Side-chain changes in a minibinder against a luciferase domain-containing protein

The starting design was a 71-residue, four-helix minibinder, modelled against a luciferase domain-containing protein from Bacteria candidate phyla. All structures and outcomes here were computed, not measured in the laboratory.

Target sequence: MACARLSMAECRRSTPMSRRFRGMGKGRKTRRALERGGAGPAQQINEAVADWPSVRITPMFGRWGYFVGETLFACFPLRQKERDLWVRLTPDDQRRALVDTRIRPHRRFSRRGWVELDVEGAEDLGRAVRWLRRAYAAATRRPPDATAADR

Starting binder sequence: EEDLEEFIEFLRIRLGKVDEKKLEKVARKFLREARKYLKKEGLSPDDLSYAMLPYLENVKELIKKVKKELQ

Modelled complex:
């Protein structure tokens, strides 16, 4: 449960820094944050996939985890130090993705279909969403409990 | 620490009613082993996703292992 509550928040304490011209209300602060439109890559990815059927977005171990049902299909760092999106693809899509030099086999999990690509700016985001859609499609076709024998 | 709390919540949602002290102990054990693996592989101990990805790919198997440890 990663929700803020309490708000110690919102602390209410207004800042004294420029009292004279400040309007009132917390709503202004929240609105300005939204209006900046400069959401980081993680937020942009989250917004791009959030309404896909059955998608769940959960923070896990320093990364956002992107699940459809119980199947993980991607993850992306929470922190700005790293920008590598991990995406799980079918073997065919993985081969196709790796033709692009901006996409790399996952350092440790390439045999499981994973690739990495960096998402830093708007041009990267469009590419990322395309491969995220492929990963999502693959995950919806994969059996939820892959007991190997049952294919 | 935030990783522990997130892992406990991930597990709690899927286990339902459990002894909270035992759950925390088991979760700490999993994270400790994950960090040992990271160190052995020359990775930062903060990169838990490298150690935990195989578990996240197969959540049912992870839950089975956790249930065994809770006994």
């Amino acid at each position: 449960m990663a929700c803020a509550r309490l708000s110690m928040a919102e602390c209410r304490r207004s800042t004294p820094m420029s009292r004279r011209f400040r309007g009132m209300g917390k709503g202004r602060k929240t609105r300005r944050a939204l209006e900046r439109g400069g959401a980081g890559p993680a937020q942009q990815i989250n917004e791009a996939v959030a309404d896909w059927p059955s998608v769940r977005i959960t923070p896990m171990f320093g990364r956002w985890g992107y699940f459809v049902g119980e199947t993980l299909f991607a993850c992306f760092p929470l922190r700005q130090k790293e920008r590598d999106l991990w995406v799980r693809l079918t073997p065919d899509d993985q081969r196709r993705a790796l033709v692009d030099t901006r996409i790399r086999p996952h350092r440790r999990f390439s045999r499981r279909g994973w690739v990495e690509l960096d998402v830093e700016g708007a041009e990267d985001l469009g590419r990322a969403v395309r491969w995220l859609r492929r990963a999502y499609a693959a995950a919806t076709r994969r059996p939820p409990d892959a007991t190997a024998a049952d294919r | 620490e935030e990783d522990l709390e997130e892992f406990i919540e991930f597990l709690r949602i899927r286990l339902g009613k459990v002894d909270e002290k035992k759950l925390e102990k088991v979760a700490r054990k999993f994270l400790r082993e994950a960090r040992k693996y990271l160190k052995k592989e020359g990775l930062s101990p903060d990169d838990l996703s490298y150690a935990m990805l195989p578990y996240l790919e197969n959540v049912k198997e992870l839950i089975k292992k956790v249930k065994k440890e809770l006994q």

The binder sat mainly on its third helix. Its Leu48, Met52 and Leu56, joined by Phe7 and Leu31 from the first two helices, gathered around Phe61 in a target loop. Binder Tyr50, Leu53 and Pro54 lay across a patch that included target Trp86, Phe109 and Trp114, while binder Glu41 and Glu57 formed salt bridges with target Arg108 and Arg112, respectively.

The first mutant combined D3Y and Y50F. Asp3, in the binder's opening loop, had only grazed target Phe61, and Tyr50 had rested against target Trp86, His106 and Arg108. With these changes, the predicted hold on the target tightened, and both were kept. Tyr3 lay against target Phe61 and Gly62, and Phe50 added target Arg107 to the earlier contacts. The binder shifted, moving its Ser49 hydrogen bond from target Arg63 to the Phe61 backbone. Extra aromatic packing may have helped, but neither change was tested alone.

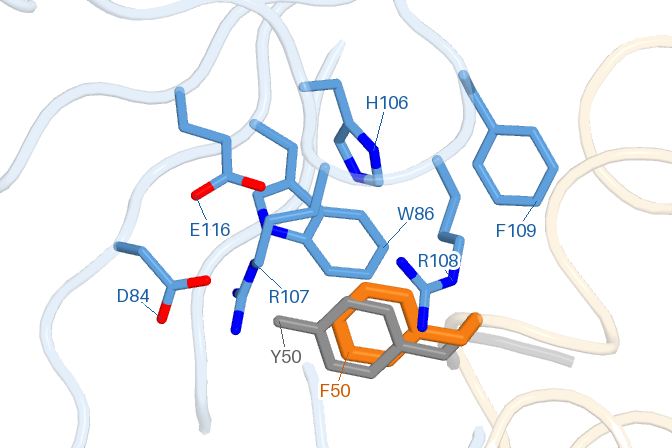
Y50F near target Trp86, His106, Arg107 and Arg108, with the old side chain gray, the new one orange and target residues blue. These views use one predicted model apiece and draw its polar contacts as dashes; the text counts only contacts that most of the models share.

Next came Y3W with E57P. Tyr3 had covered target Phe61 and Gly62, while Glu57, in helix 3, had formed salt bridges with target Arg88 and Arg112 and a hydrogen bond with Trp114. Modelled in complex, this mutant seemed a far weaker binder than the best design so far. It could not be placed reliably, so its contacts are unknown. Proline removes the charge and can distort a helix, although the bulkier tryptophan may also have mattered.

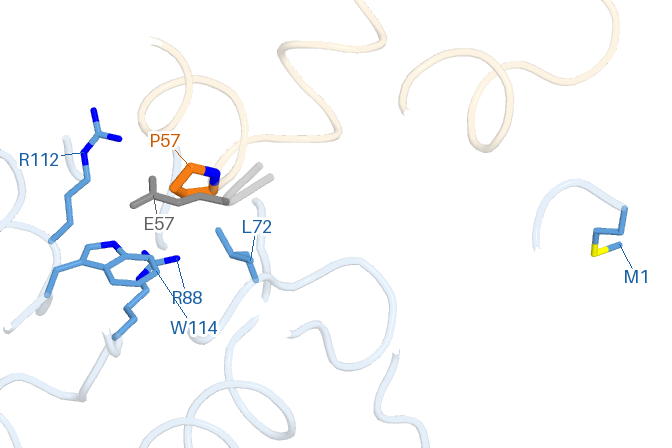
E57P beside target Arg88, Arg112 and Trp114.

E41Q and E57Q neutralized two binder glutamates, Glu41 in helix 2, paired with target Arg108, and Glu57, paired with target Arg88 and Arg112. When these were modelled, the complex was destabilized. Gln41 only brushed target Arg108, and Gln57 kept the hydrogen bond to target Trp114 but lost both salt bridges. Glutamine closely matches glutamate in size, so charge probably mattered at one or both positions.

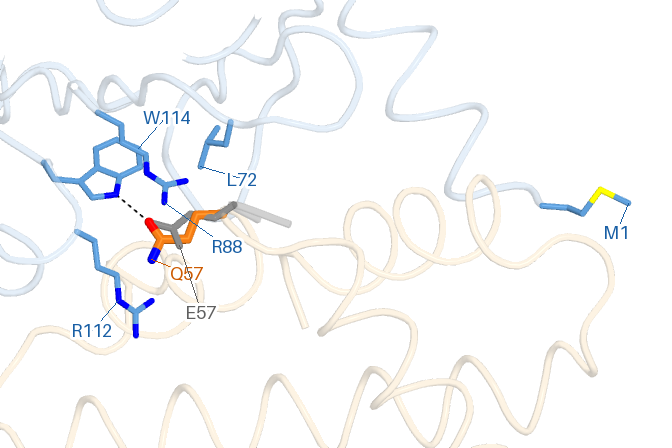
E57Q with target Leu72, Arg88, Arg112 and Trp114.

L56F and E57F placed two rings in helix 3, where Leu56 had touched target Met60 and Phe61, and Glu57 had engaged target Arg88, Arg112 and Trp114. The predicted result for binding was a loss. Phe56 retained only target Phe61, while Phe57 leaned on target Phe109, Arg112 and Trp114. This packing apparently could not make up for the missing salt bridges.

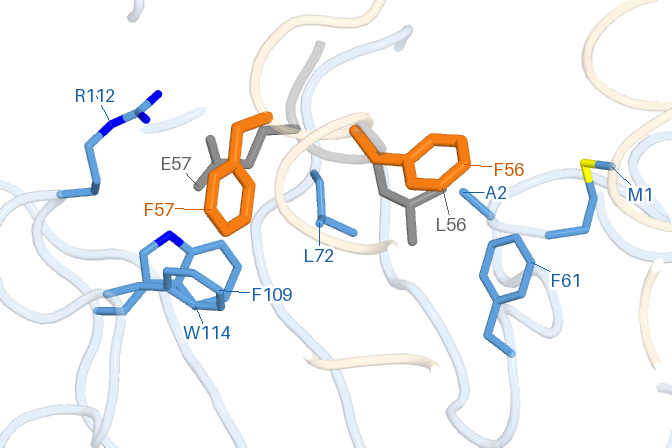
L56F and E57F among target Phe61, Phe109, Arg112 and Trp114.

P54E replaced a helix 3 proline that had rested on target Phe109. Owing to this change, the modelled complex weakened greatly. Glu54 still touched the same ring, but the binder moved and its Glu57 no longer packed against target Arg88. Proline may set the local backbone shape, or a charge may be poorly tolerated against that aromatic surface.

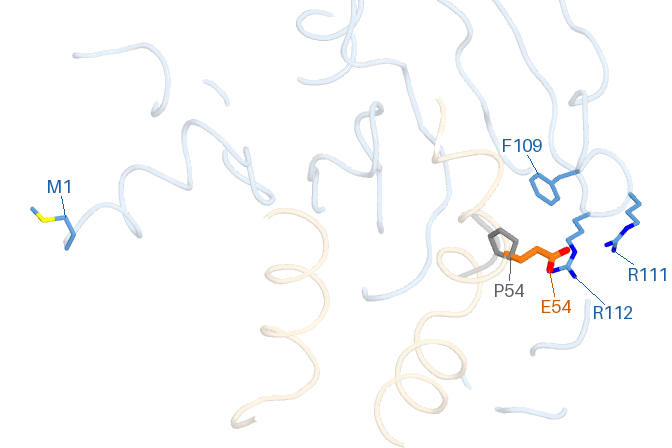
P54E beside target Phe109, Arg111 and Arg112.

L56F was then tried alone, at the leucine touching target Met60 and Phe61. The predicted hold on the target was essentially unchanged, and leucine was retained. Phe56 kept both contacts, so the site seemed to accept a larger hydrophobic group without rewarding it. This pointed to E57F as the likelier cause of the earlier double mutant's loss.

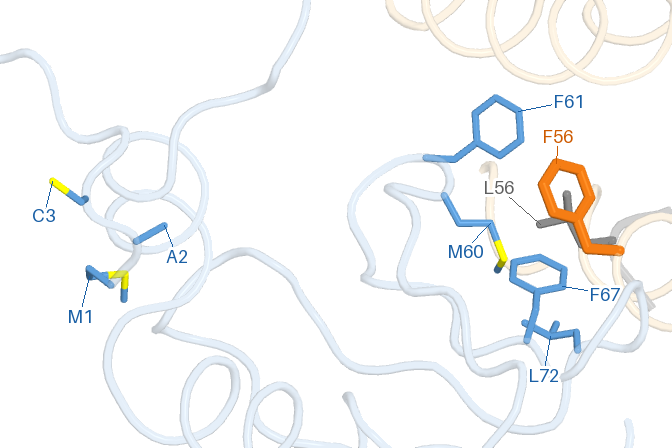
L56F near target Met60, Phe61, Phe67 and Leu72.

Y37Q was paired with L62H. Tyr37, in helix 2, had lightly touched target Arg108 and Phe109, and Leu62, in helix 4, had no consistent contact with the target. In the model, this mutant appeared to be a weaker binder. Gln37 still grazed target Arg108, and His62 found no lasting partner there. The binder shifted, perhaps because more polar side chains disturbed its own packing.

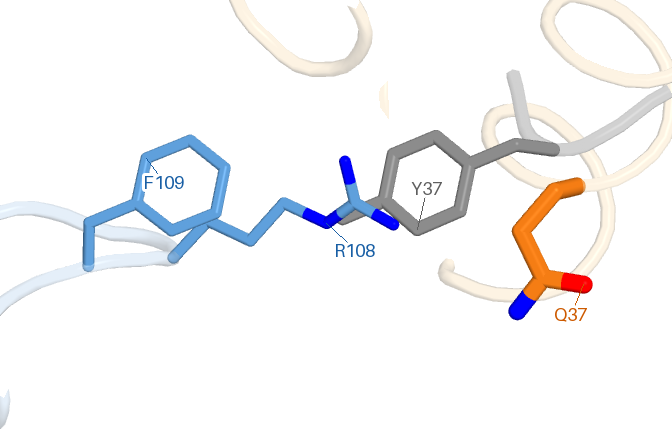
Y37Q next to target Arg108 and Phe109.

R14Q and E57D followed. Arg14, in helix 1, had paired with target Glu70 while lying near the similarly charged target Arg56, and Glu57 had engaged target Arg88, Arg112 and Trp114. When the pair was modelled, the complex was strongly destabilized. Gln14 lost its hold on the target, and Asp57 kept both salt bridges but gave up the packing and the hydrogen bond to target Trp114. Aspartate may be too short here, though the lost Arg14 salt bridge could share the blame.

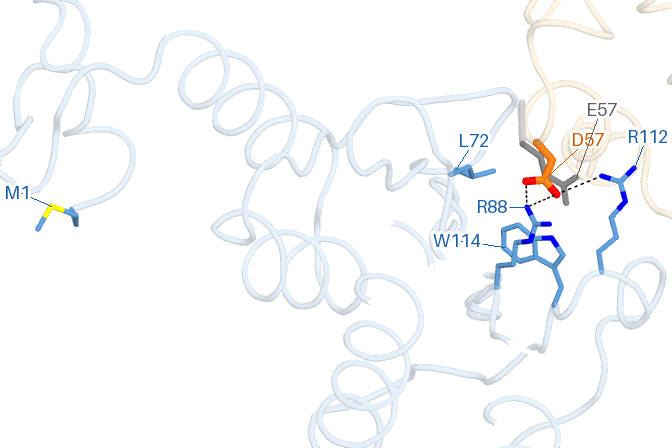
E57D facing target Arg88, Arg112 and Trp114.

L62V shortened the helix 4 leucine, which had no regular partner on the target. The computed verdict was a large loss of binding. Val62 had no such partner either, so its direct contacts do not explain the result. Valine favors helices less than leucine and fills less space, and it may have unsettled the fold behind the interface.

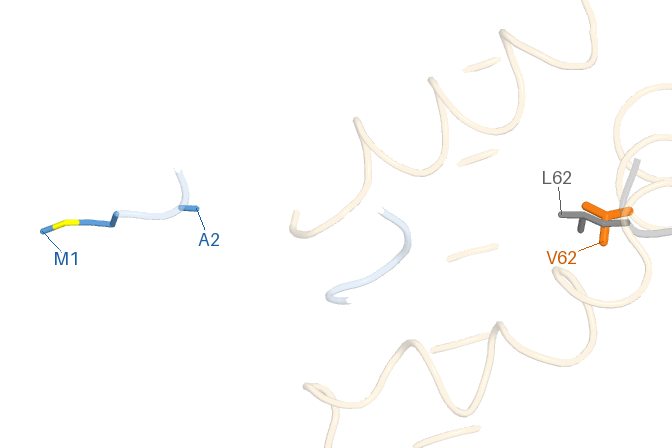
L62V with target Met1 and Ala2.

F7M exchanged a helix 1 ring that had lain against target Phe61. As a result, the predicted complex weakened. Met7 kept that contact, and binder Glu6 also reached it as the binder shifted. A rigid aromatic ring probably suited the target's phenylalanine better than a flexible chain did.

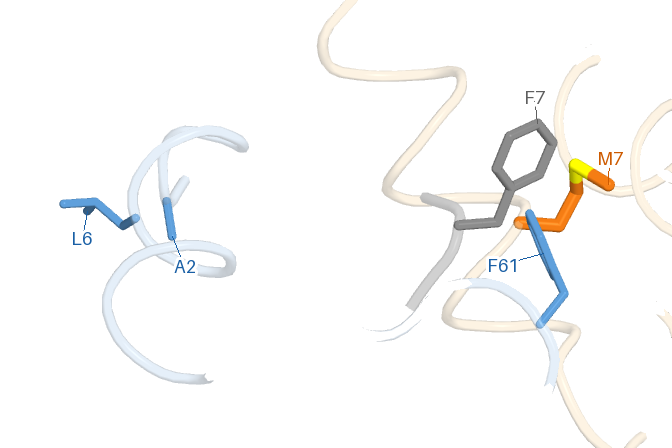
F7M near target Ala2, Leu6 and Phe61.

F50I altered the helix 3 residue touching target Trp86, His106, Arg107 and Arg108. With isoleucine, the predicted hold tightened, making this the best design so far. Ile50 traded target His106 for Phe109, and binder Ser49 returned its hydrogen bond to target Arg63. A compact, branched side chain seemingly fitted this patch better than a ring.

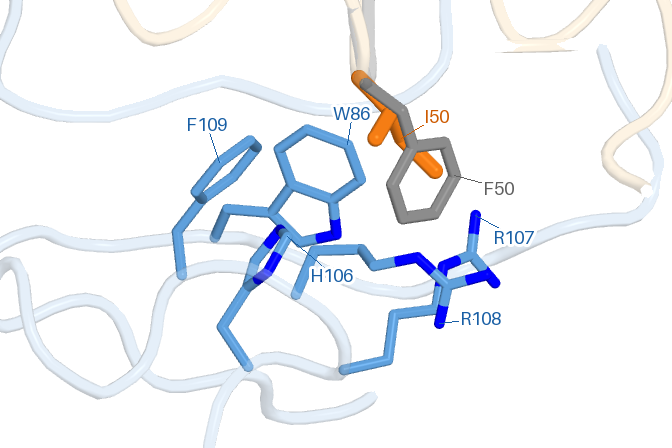
F50I among target Trp86, His106, Arg107, Arg108 and Phe109.

On that background, E57L replaced the glutamate linking target Arg88, Arg112 and Trp114. Modelled with the target, the mutant looked a much weaker binder. Leu57 still touched target Arg88 and Trp114 but could form neither the salt bridges nor the side-chain hydrogen bond. As a single change, it gave the clearest evidence that this position needs polar interactions.

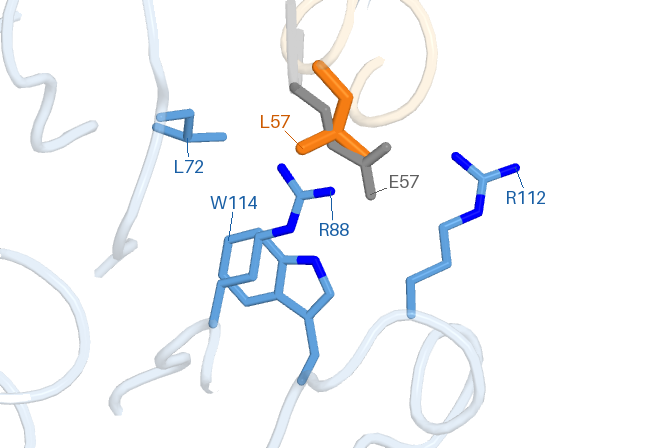
E57L beside target Leu72, Arg88, Arg112 and Trp114.

F10L changed a helix 1 residue that by then only skimmed target Phe67. When it was modelled, the complex was stabilized, and the change was carried forward. Leu10 made no persistent target contact, but the binder shifted so that its Arg14 packed against target Glu70 and its Asn58 hydrogen-bonded to the backbone of target Pro144. The benefit was probably indirect, and it came despite binder Glu61 approaching the like charge of target Asp145.

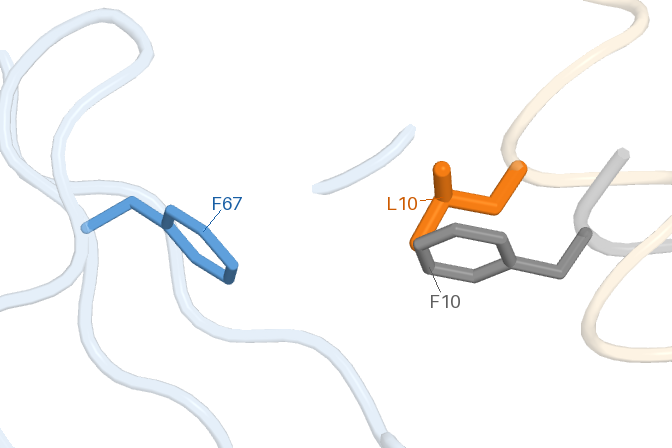
F10L next to target Phe67.

Y3D and S49D introduced two aspartates. Tyr3 had covered target Phe61 and Gly62, while Ser49, in helix 3, had nestled among target Phe61, Arg63 and Trp86, hydrogen-bonding to the arginine. The prediction for binding was a heavy loss. No dependable arrangement of the complex emerged. Losing the tyrosine ring or burying a charge between aromatic residues could each have contributed.

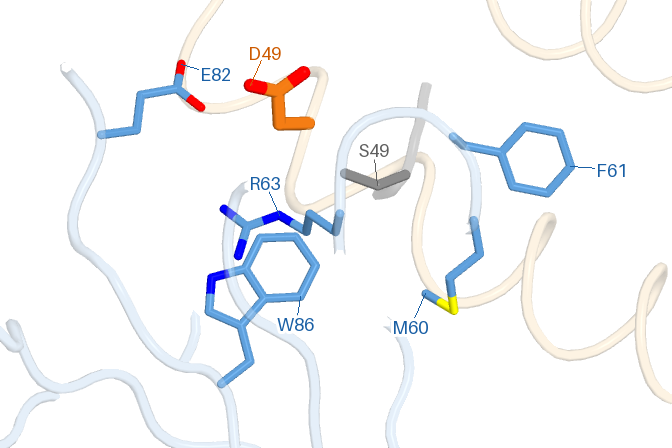
S49D, laid onto the earlier design's pose, near target Phe61, Arg63, Glu82 and Trp86.

S49G removed the serine side chain that had hydrogen-bonded to target Arg63. Owing to this change, the computed complex weakened. Gly49 made only glancing contact with target Phe61 and Trp86, and binder Ile50 slipped off target Phe109. The missing hydroxyl and glycine's flexibility within a helix are both plausible causes.

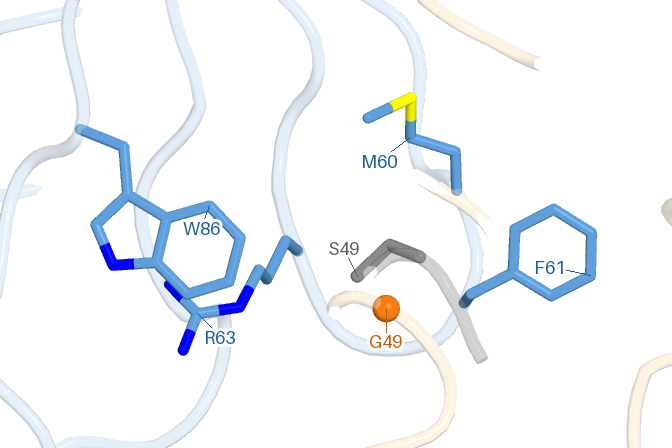
S49G among target Met60, Phe61, Arg63 and Trp86.

L31G and E41L both altered helix 2. Leu31 had touched target Phe61, and Glu41 had held target Arg108 through a salt bridge and a backbone hydrogen bond. With these changes, the predicted hold loosened sharply. The binder's position was too uncertain to assign contacts. Glycine may have left a cavity and weakened the helix, and leucine cannot form a salt bridge, but the two effects were not separated.

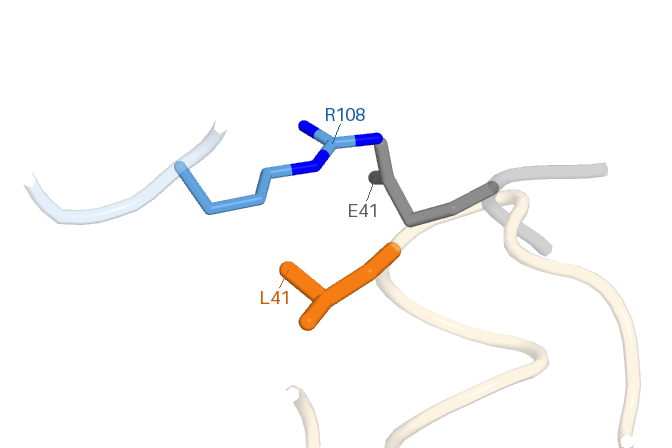
E41L beside target Arg108.

The best design overall carried D3Y, F10L and Y50I, the last reached by way of phenylalanine. It was predicted to bind far better than the starting design, with a confidently modelled interface.

Final binder sequence: EEYLEEFIELLRIRLGKVDEKKLEKVARKFLREARKYLKKEGLSPDDLSIAMLPYLENVKELIKKVKKELQ

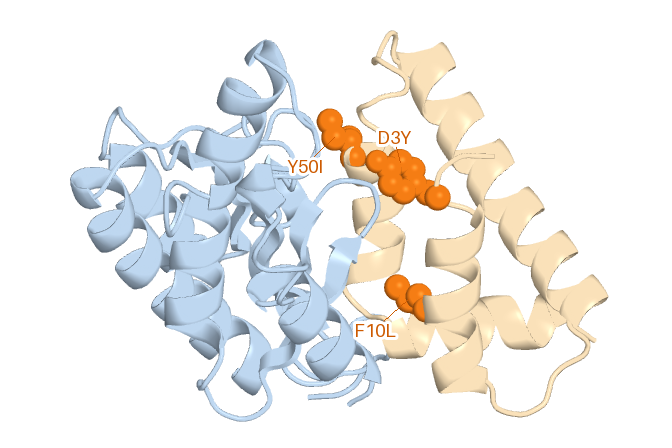
The whole final complex, with the target pale blue, the binder pale orange and side chains that differ from the start as orange spheres.

The predictions favor a binder that surrounds target Phe61 with hydrophobic groups: Tyr3, Phe7, Leu31, Leu48, Met52 and either leucine or phenylalanine at position 56. Against target Trp86 and Phe109, they favor the nonpolar binder residues Ile50, Leu53 and Pro54, with the small, neutral Ser49 hydrogen-bonding to target Arg63. Binder position 57 appears to need both the charge and the reach of glutamate to engage target Arg88, Arg112 and Trp114. Salt bridges from binder Glu41 to target Arg108 and from binder Arg14 to target Glu70 also seem worth keeping, although neither was tested alone.

Away from direct contact, the models prefer leucine at binder positions 10 and 62. They argue against replacing Glu57, trading Phe7 for methionine, stripping Ser49 to glycine, or placing an acidic side chain at position 54 and possibly 49. Even on this arginine-rich surface, negative charge seems to help only where it is well placed.